# Side-chain changes in a minibinder against RuvC

The target was the Holliday junction nuclease RuvC from Bacillaceae.

Target sequence, possibly a single domain of the protein: MARSKKAFRTLAIDTSLGCPGIAVIDVINGKPKLIDVSHVKTKSTEPIALRTQIIEAWALLFIRRHAPYDLIIREGFASKIPHTNYTVFSAWNAVDRALNSFGLKVDDSIGQASVKKKLLGKGRAEKEEVEAGVRRYVEWGEFETNDQSDACAIGLAYLIDKEIITKEETE

Starting minibinder, 70 residues: GEQEVRDFIESLKNSDLSLSFKFLKVGNVIAEVNAAKAANAGSSKAIREDLERQLDLLLDYGEEVFKAMQ

Computed backbone of the complex, before any changes:
Amino acid sequence: MARSKKAFRTLAIDTSLGCPGIAVIDVINGKPKLIDVSHVKTKSTEPIALRTQIIEAWALLFIRRHAPYDLIIREGFASKIPHTNYTVFSAWNAVDRALNSFGLKVDDSIGQASVKKKLLGKGRAEKEEVEAGVRRYVEWGEFETNDQSDACAIGLAYLIDKEIITKEETE
Amino acid sequence: GEQEVRDFIESLKNSDLSLSFKFLKVGNVIAEVNAAKAANAGSSKAIREDLERQLDLLLDYGEEVFKAMQ
């Protein structure tokens, strides 16, 4: 179904090699609505090349289903551990290849601590707290993994940071 | 064309490939069709619509494979 031209559609990506997540969030009149989420698992016993091919294929499928987008973002990442950087950025490249095949690219990023700060009011949070924060803004049935809700959190936090949606008060 | 995509999907369904390799092959063809769409943005309506039908077939089968992998 084609989306309304009044909706502002965001694709948000939680990129990892093991279990990346992805979400589509529409904003209409400053109110967010979760349209879809997905994740894919890859096995650490498989070569990184195969894992990245699986991620690329999964991203191609999801991105095509919900196009077009007004904004495409991901969570920023940096580590002092070289192997961790290699695995995360390999997954970044896989999703970037999928986006590029549609003429799309990531437009911006938001840092990990900033996601939690914007969504929850604190820079560190448990996974359950992140999901609860997501549910303050959107209705959704079951998140199959925390990777799905983390992708939602990235999108929501960015939209709050850019004042596209209003932050809900926390207690 | 569309018939070639239908034949490709049938060949994957009948193959001994693992679900992961079927998924990879579908992904690769989706990327090829997307490139063809870009190259044919100025082409006739018939050509552009055929490319859209090809994508729809690939997406449907790709989703089927993905759900089976879960």

Nothing here was measured in a lab: the structures and the effect of each change all came from computational prediction.

## 1. N34T

The first design replaced N34, on the binder's second helix, with threonine. The asparagine had rested against F102 of the target. Predicted binding was essentially unchanged. Threonine met the same aromatic ring, which suggested that one small polar residue served about as well as another here. The starting sequence remained the parent, the design on which the next change was made.

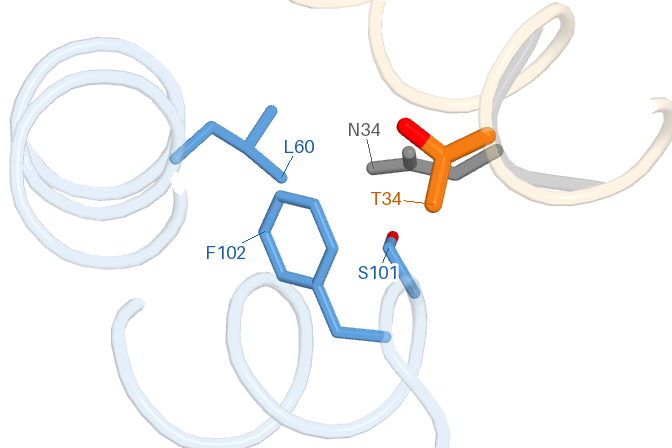
N34T near target L60, S101 and F102, with the old side chain in gray, the new one in orange and target residues in blue. Each close-up shows one of several predicted models, with close polar atoms joined by dashes; the description keeps to bonds found in a majority of the models.

## 2. E63I

On the binder's third helix, E63 formed a salt bridge with target R65. Changing it to isoleucine was expected to hurt, and the glutamate stayed. The prediction could not place this binder reliably, so there were no new contacts to read. One possibility was that a short, branched side chain gave up the charge pair without reaching far enough to offer anything in exchange.

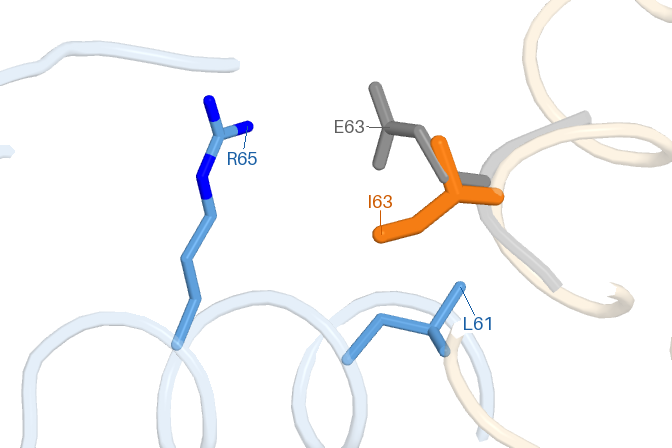
The E63I change beside target L61 and R65.

## 3. F66I

Binder F66, further along helix 3, lay against target V40 and W58 and was changed to isoleucine. This design came out behind in the prediction and was dropped. Its bound arrangement was uncertain, leaving the reason open. Since isoleucine is also hydrophobic, the size or flat face of the phenylalanine ring may have been what suited the neighbouring tryptophan.

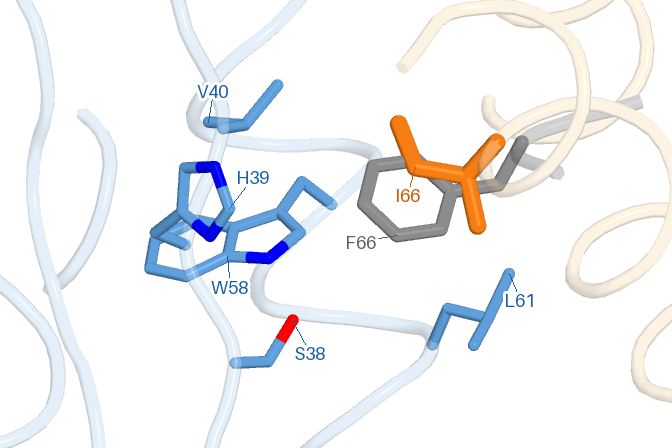
F66I with target S38, H39, V40, W58 and L61.

## 4. F23L

Leucine took the place of F23, a helix 2 residue whose ring sat against target A57, W58 and L61. The modelled interface was about as good as before, and the parent was retained. L23 only grazed those residues and target I54, while binder S20 picked up a contact with I54. A small adjustment along the helix may have offset the looser fit of the leucine.

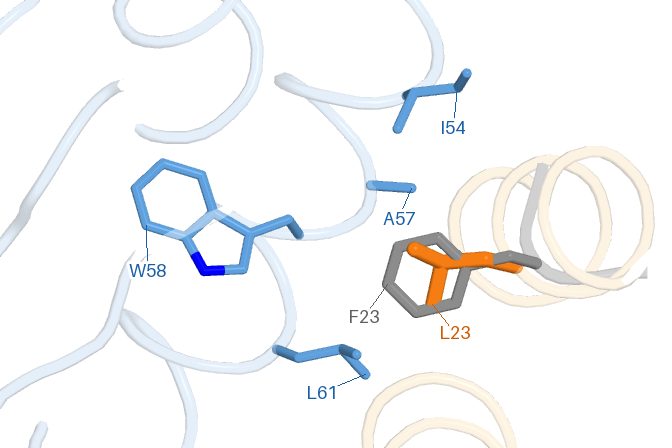
F23L among target I54, A57, W58 and L61.

## 5. E63W

Binder E63, the salt-bridge partner of target R65, was this time changed to tryptophan. The design came out level with the parent in the prediction and was not carried forward. The indole lay against target L61, F62 and R65. The salt bridge therefore looked replaceable: a large ring could plausibly repay its loss with added packing, where the shorter isoleucine could not.

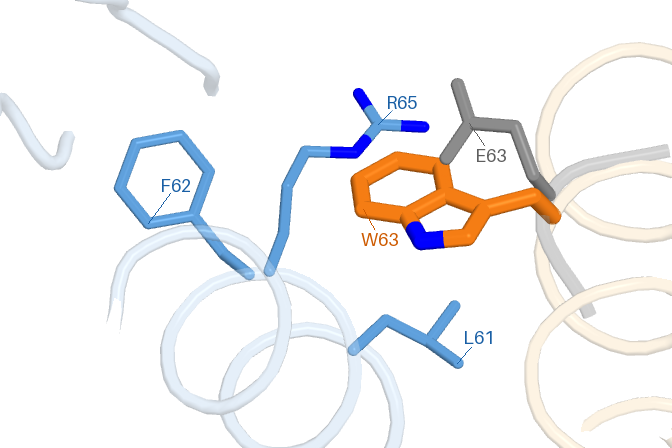
E63W alongside target L61, F62 and R65.

## 6. G62W

G62 on binder helix 3 made only glancing contact with target L61. Putting tryptophan there was predicted to diminish binding, so glycine was kept. No dependable model of the complex emerged. A glycine facing a target helix can allow a close approach, and the bulky indole probably needed more room than this spot offered.

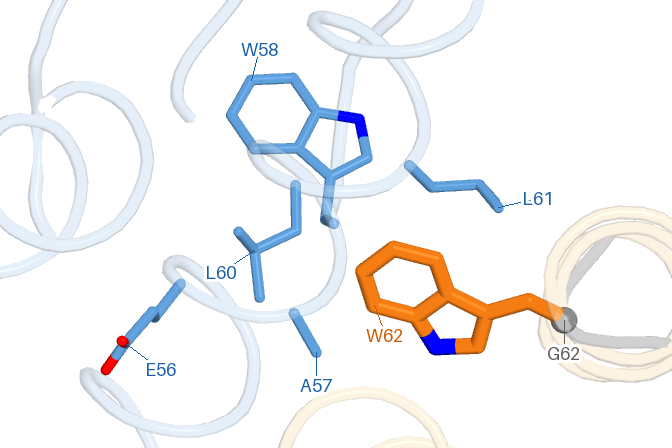
G62W laid onto the parent's pose, with target E56, A57, W58, L60 and L61.

## 7. L24V

Binder L24, on helix 2, touched target L50, Q53 and I54 and was shortened to valine. The modelled interface improved greatly, and this design became the parent. V24 kept the contacts with Q53 and I54 but no longer reached L50. The contacts alone did not explain so large a gain. Valine branches at the beta carbon, nearer the backbone than leucine does, and that shape may have fitted better against the target helix.

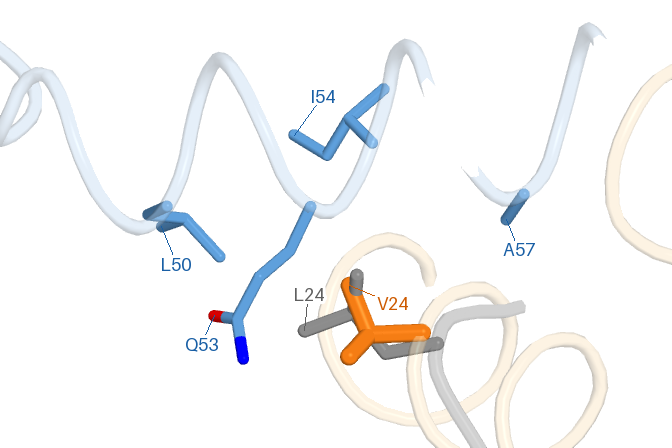
L24V facing target L50, Q53, I54 and A57.

## 8. F23Y

In the new parent, binder F23 nestled among target I54, A57, W58 and L61. The change to tyrosine added just a hydroxyl group. Predicted binding was sharply reduced, and F23 stayed. The binder could not be positioned with confidence, but a reasonable inference was that this nonpolar patch had neither space nor a hydrogen-bond partner for the hydroxyl. The smaller, fully nonpolar leucine tolerated earlier would have posed neither problem.

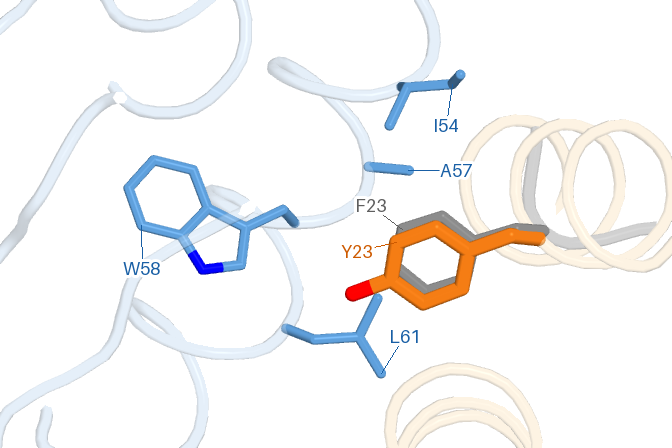
F23Y with target I54, A57, W58 and L61.

## 9. F66D

Aspartate was substituted for binder F66, the helix 3 ring covering target V40 and W58. The design came out far behind in the prediction and was set aside. D66 scarcely reached either residue, and binder I30 on helix 2 also lost its contact with target L60. A short, charged side chain was probably a poor match for this hydrophobic surface. Together with F66I, the result pointed to a need for a large nonpolar residue, perhaps specifically an aromatic one.

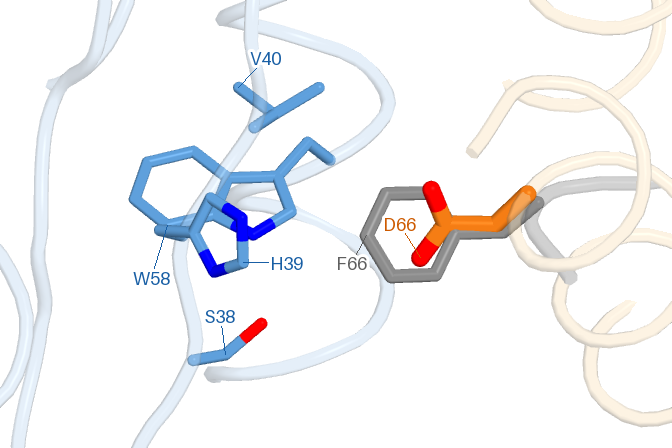
F66D near target S38, H39, V40 and W58.

## 10. L55Q

L55 on binder helix 3 leaned on target R64 and was changed to glutamine. There was no appreciable shift in predicted binding, so the parent kept its leucine. Q55 still lay along the arginine and also formed a hydrogen bond to it. Such bonds often add little at a protein surface, because both partners must give up bonds to water, and that may have applied here.

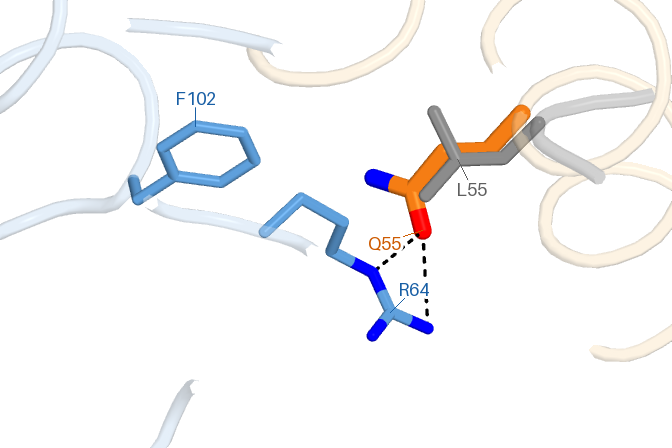
L55Q beside target R64 and F102.

## 11. N34L

In the current parent, binder N34 hydrogen-bonded to target S101 as well as touching F102. Changing it to leucine was predicted to boost binding substantially, and the design became the parent, now carrying V24 and L34.

The leucine gave up the hydrogen bond and settled against both S101 and F102. Elsewhere, binder K37 no longer sat close to the similarly charged target R64. Better nonpolar coverage of the F102 ring, which the smaller threonine could not have supplied, was the likeliest reason for the gain, though reduced charge repulsion may have contributed.

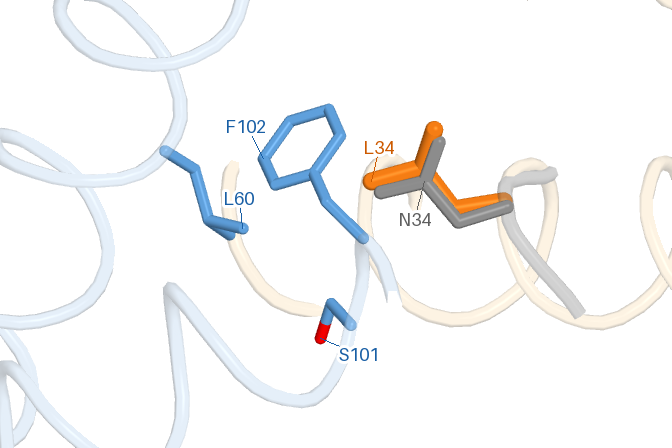
N34L with target L60, S101 and F102.

## 12. L59F

Binder L59, in the middle of helix 3, contacted target L61 and R64 and was enlarged to phenylalanine. The change was expected to help, and it joined V24 and L34 in a new parent.

F59 kept both contacts and extended to target L60. Its neighbours on the binder rearranged too: D56 replaced E52 as the salt-bridge partner of target R64, L55 came away from that arginine, and E63 gained a contact with target L61. The ring probably filled the space more completely, although its own contribution could not be separated from these shifts.

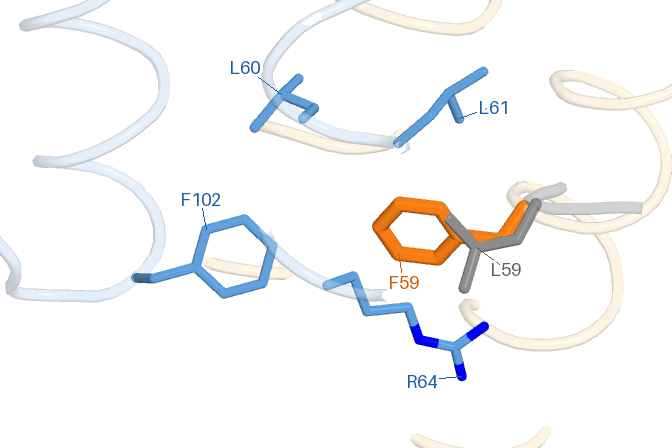
L59F among target L60, L61, R64 and F102.

## 13. V24I

Binder V24, which touched target Q53 and I54, was lengthened to isoleucine. Predicted binding held steady, and valine was retained. I24 kept those contacts and reached target L50, while binder F59 gained a contact with target F102. Isoleucine thus touched the same residues as the original leucine yet performed like valine. That argued for beta branching, more than small size or avoidance of L50, as the useful feature.

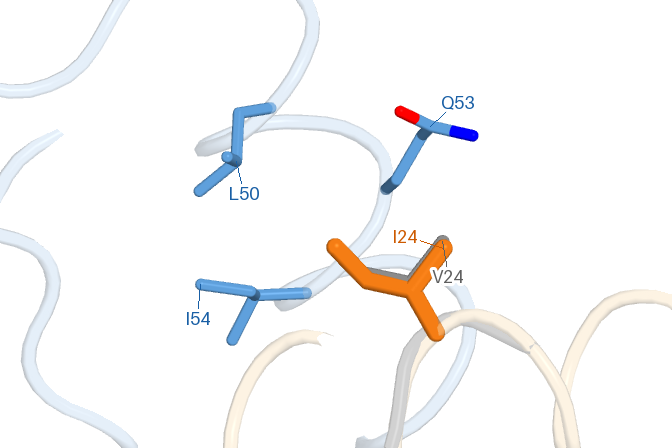
V24I facing target L50, Q53 and I54.

## 14. L34S

Serine replaced binder L34, which had been lying against target S101 and F102. The modelled interface deteriorated markedly, and leucine stayed. S34 still touched both residues, and binder E52 even regained its salt bridge with target R64, so the identity of the partners did not explain the drop. Serine presumably buried much less of the aromatic ring, in keeping with the other small polar residues at this position.

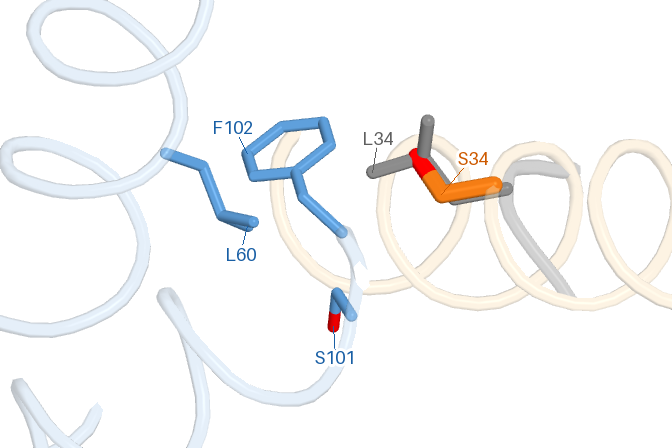
L34S near target L60, S101 and F102.

## 15. S20N

S20, early in binder helix 2, only brushed target E46 and I54. With asparagine there, the design finished about even with the parent in the prediction and was not adopted. N20 made fuller contact with I54, and binder F59 reached target F102. Setting a polar amide against an isoleucine probably offered little net reward.

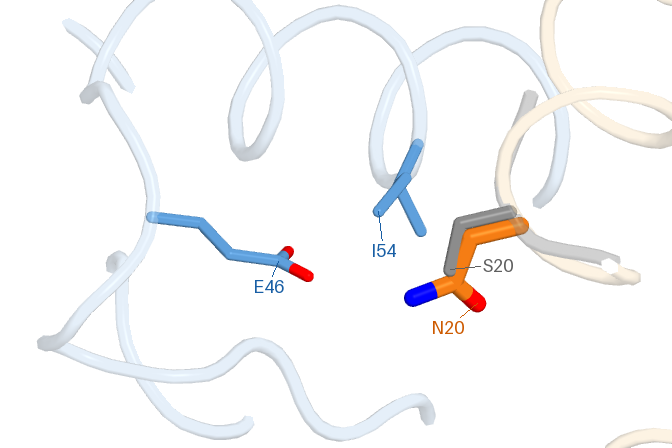
S20N beside target E46 and I54.

## 16. N28A

Binder N28 on helix 2, in marginal contact with target Q53, was trimmed to alanine. The modelled interface neither improved nor deteriorated noticeably, and the parent stood. A28 had no consistent partner on the target, suggesting that the asparagine had contributed little. Binder F59 again touched target F102, a contact that kept appearing without any evident benefit.

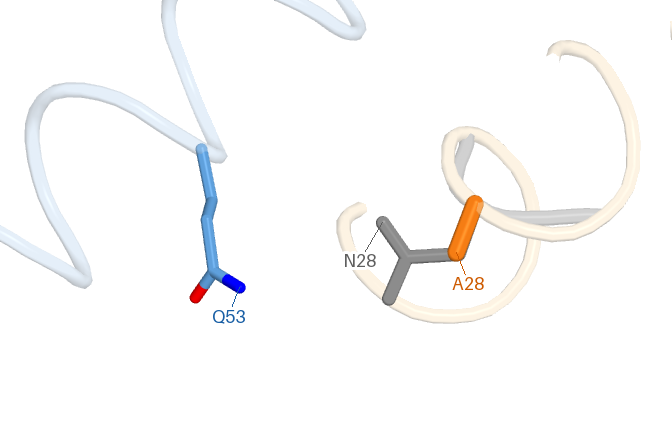
N28A with target Q53.

## 17. F21M

F21 on binder helix 2 rested on target L50 and was exchanged for methionine. Predicted binding stayed much the same, and phenylalanine was kept. The methionine only skimmed L50. Because loosening this contact cost so little, it seemed a peripheral one, consistent with position 24 doing equally well as valine or isoleucine whether or not it reached L50.

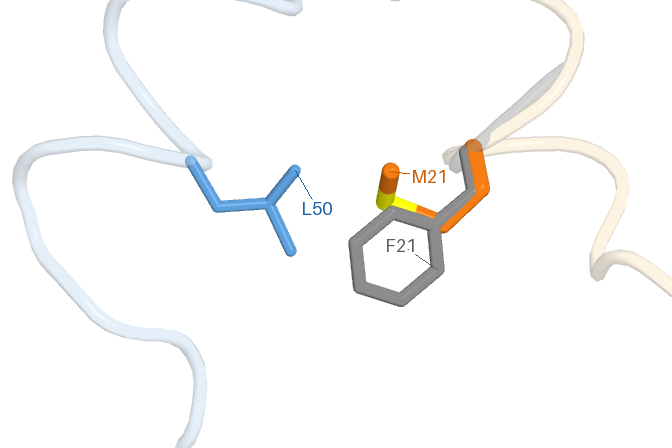
F21M next to target L50.

## 18. K25L

Binder K25, a helix 2 residue with no persistent target contact, was changed to leucine. Predicted binding was reduced, and the lysine remained. L25 did not engage the target either, but binder F59 lost its contact with target L60. No direct interaction accounted for the result. The leucine may have altered how the binder's own helices sat together, or the loss of a positive charge may have mattered.

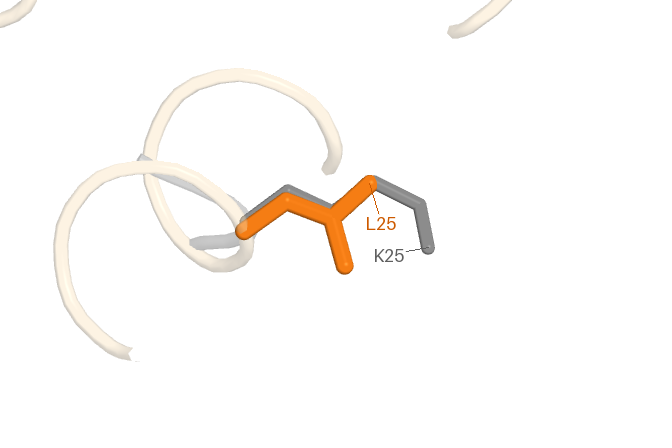
K25L on the binder, with no target residue near enough to be drawn.

## The final design and what the target wants

The best design of the series was design 12, which combined L24V, N34L and L59F. It came out far ahead of the starting sequence in the prediction, and its interface was modelled with confidence.

Final sequence: GEQEVRDFIESLKNSDLSLSFKFVKVGNVIAEVLAAKAANAGSSKAIREDLERQLDLLFDYGEEVFKAMQ

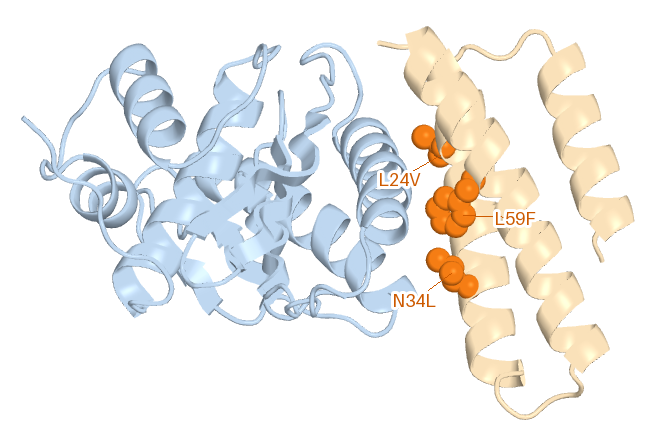
The whole final complex, with the target in pale blue, the binder in pale orange and the side chains that differ from the start as orange spheres.

The predictions favored a largely hydrophobic face built from binder helices 2 and 3, with side-chain shape mattering at each site. On helix 2, they preferred a nonpolar residue at 23, phenylalanine or leucine, against target I54, A57, W58 and L61. Position 24 did best with beta-branched valine or isoleucine against target Q53 and I54, and position 34 with leucine over target S101 and F102. Binder I30 rested on target L60 but was never varied.

On helix 3, the predictions favored phenylalanine at 59, spanning target L60, L61 and R64, and at 66, covering target V40, W58 and L61. Binder D56 and E63 paired with target R64 and R65, respectively, although D56 was not tested and tryptophan could stand in at 63. Binder positions 20, 21, 28 and 55 each tolerated the one alternative tried.

The changes to avoid, by these predictions, were tyrosine at 23, a small polar residue at 34, tryptophan in place of G62, isoleucine at 63, and isoleucine or aspartate in place of the ring at 66. They also favored keeping K25 over leucine, even though that residue made no steady contact with the target.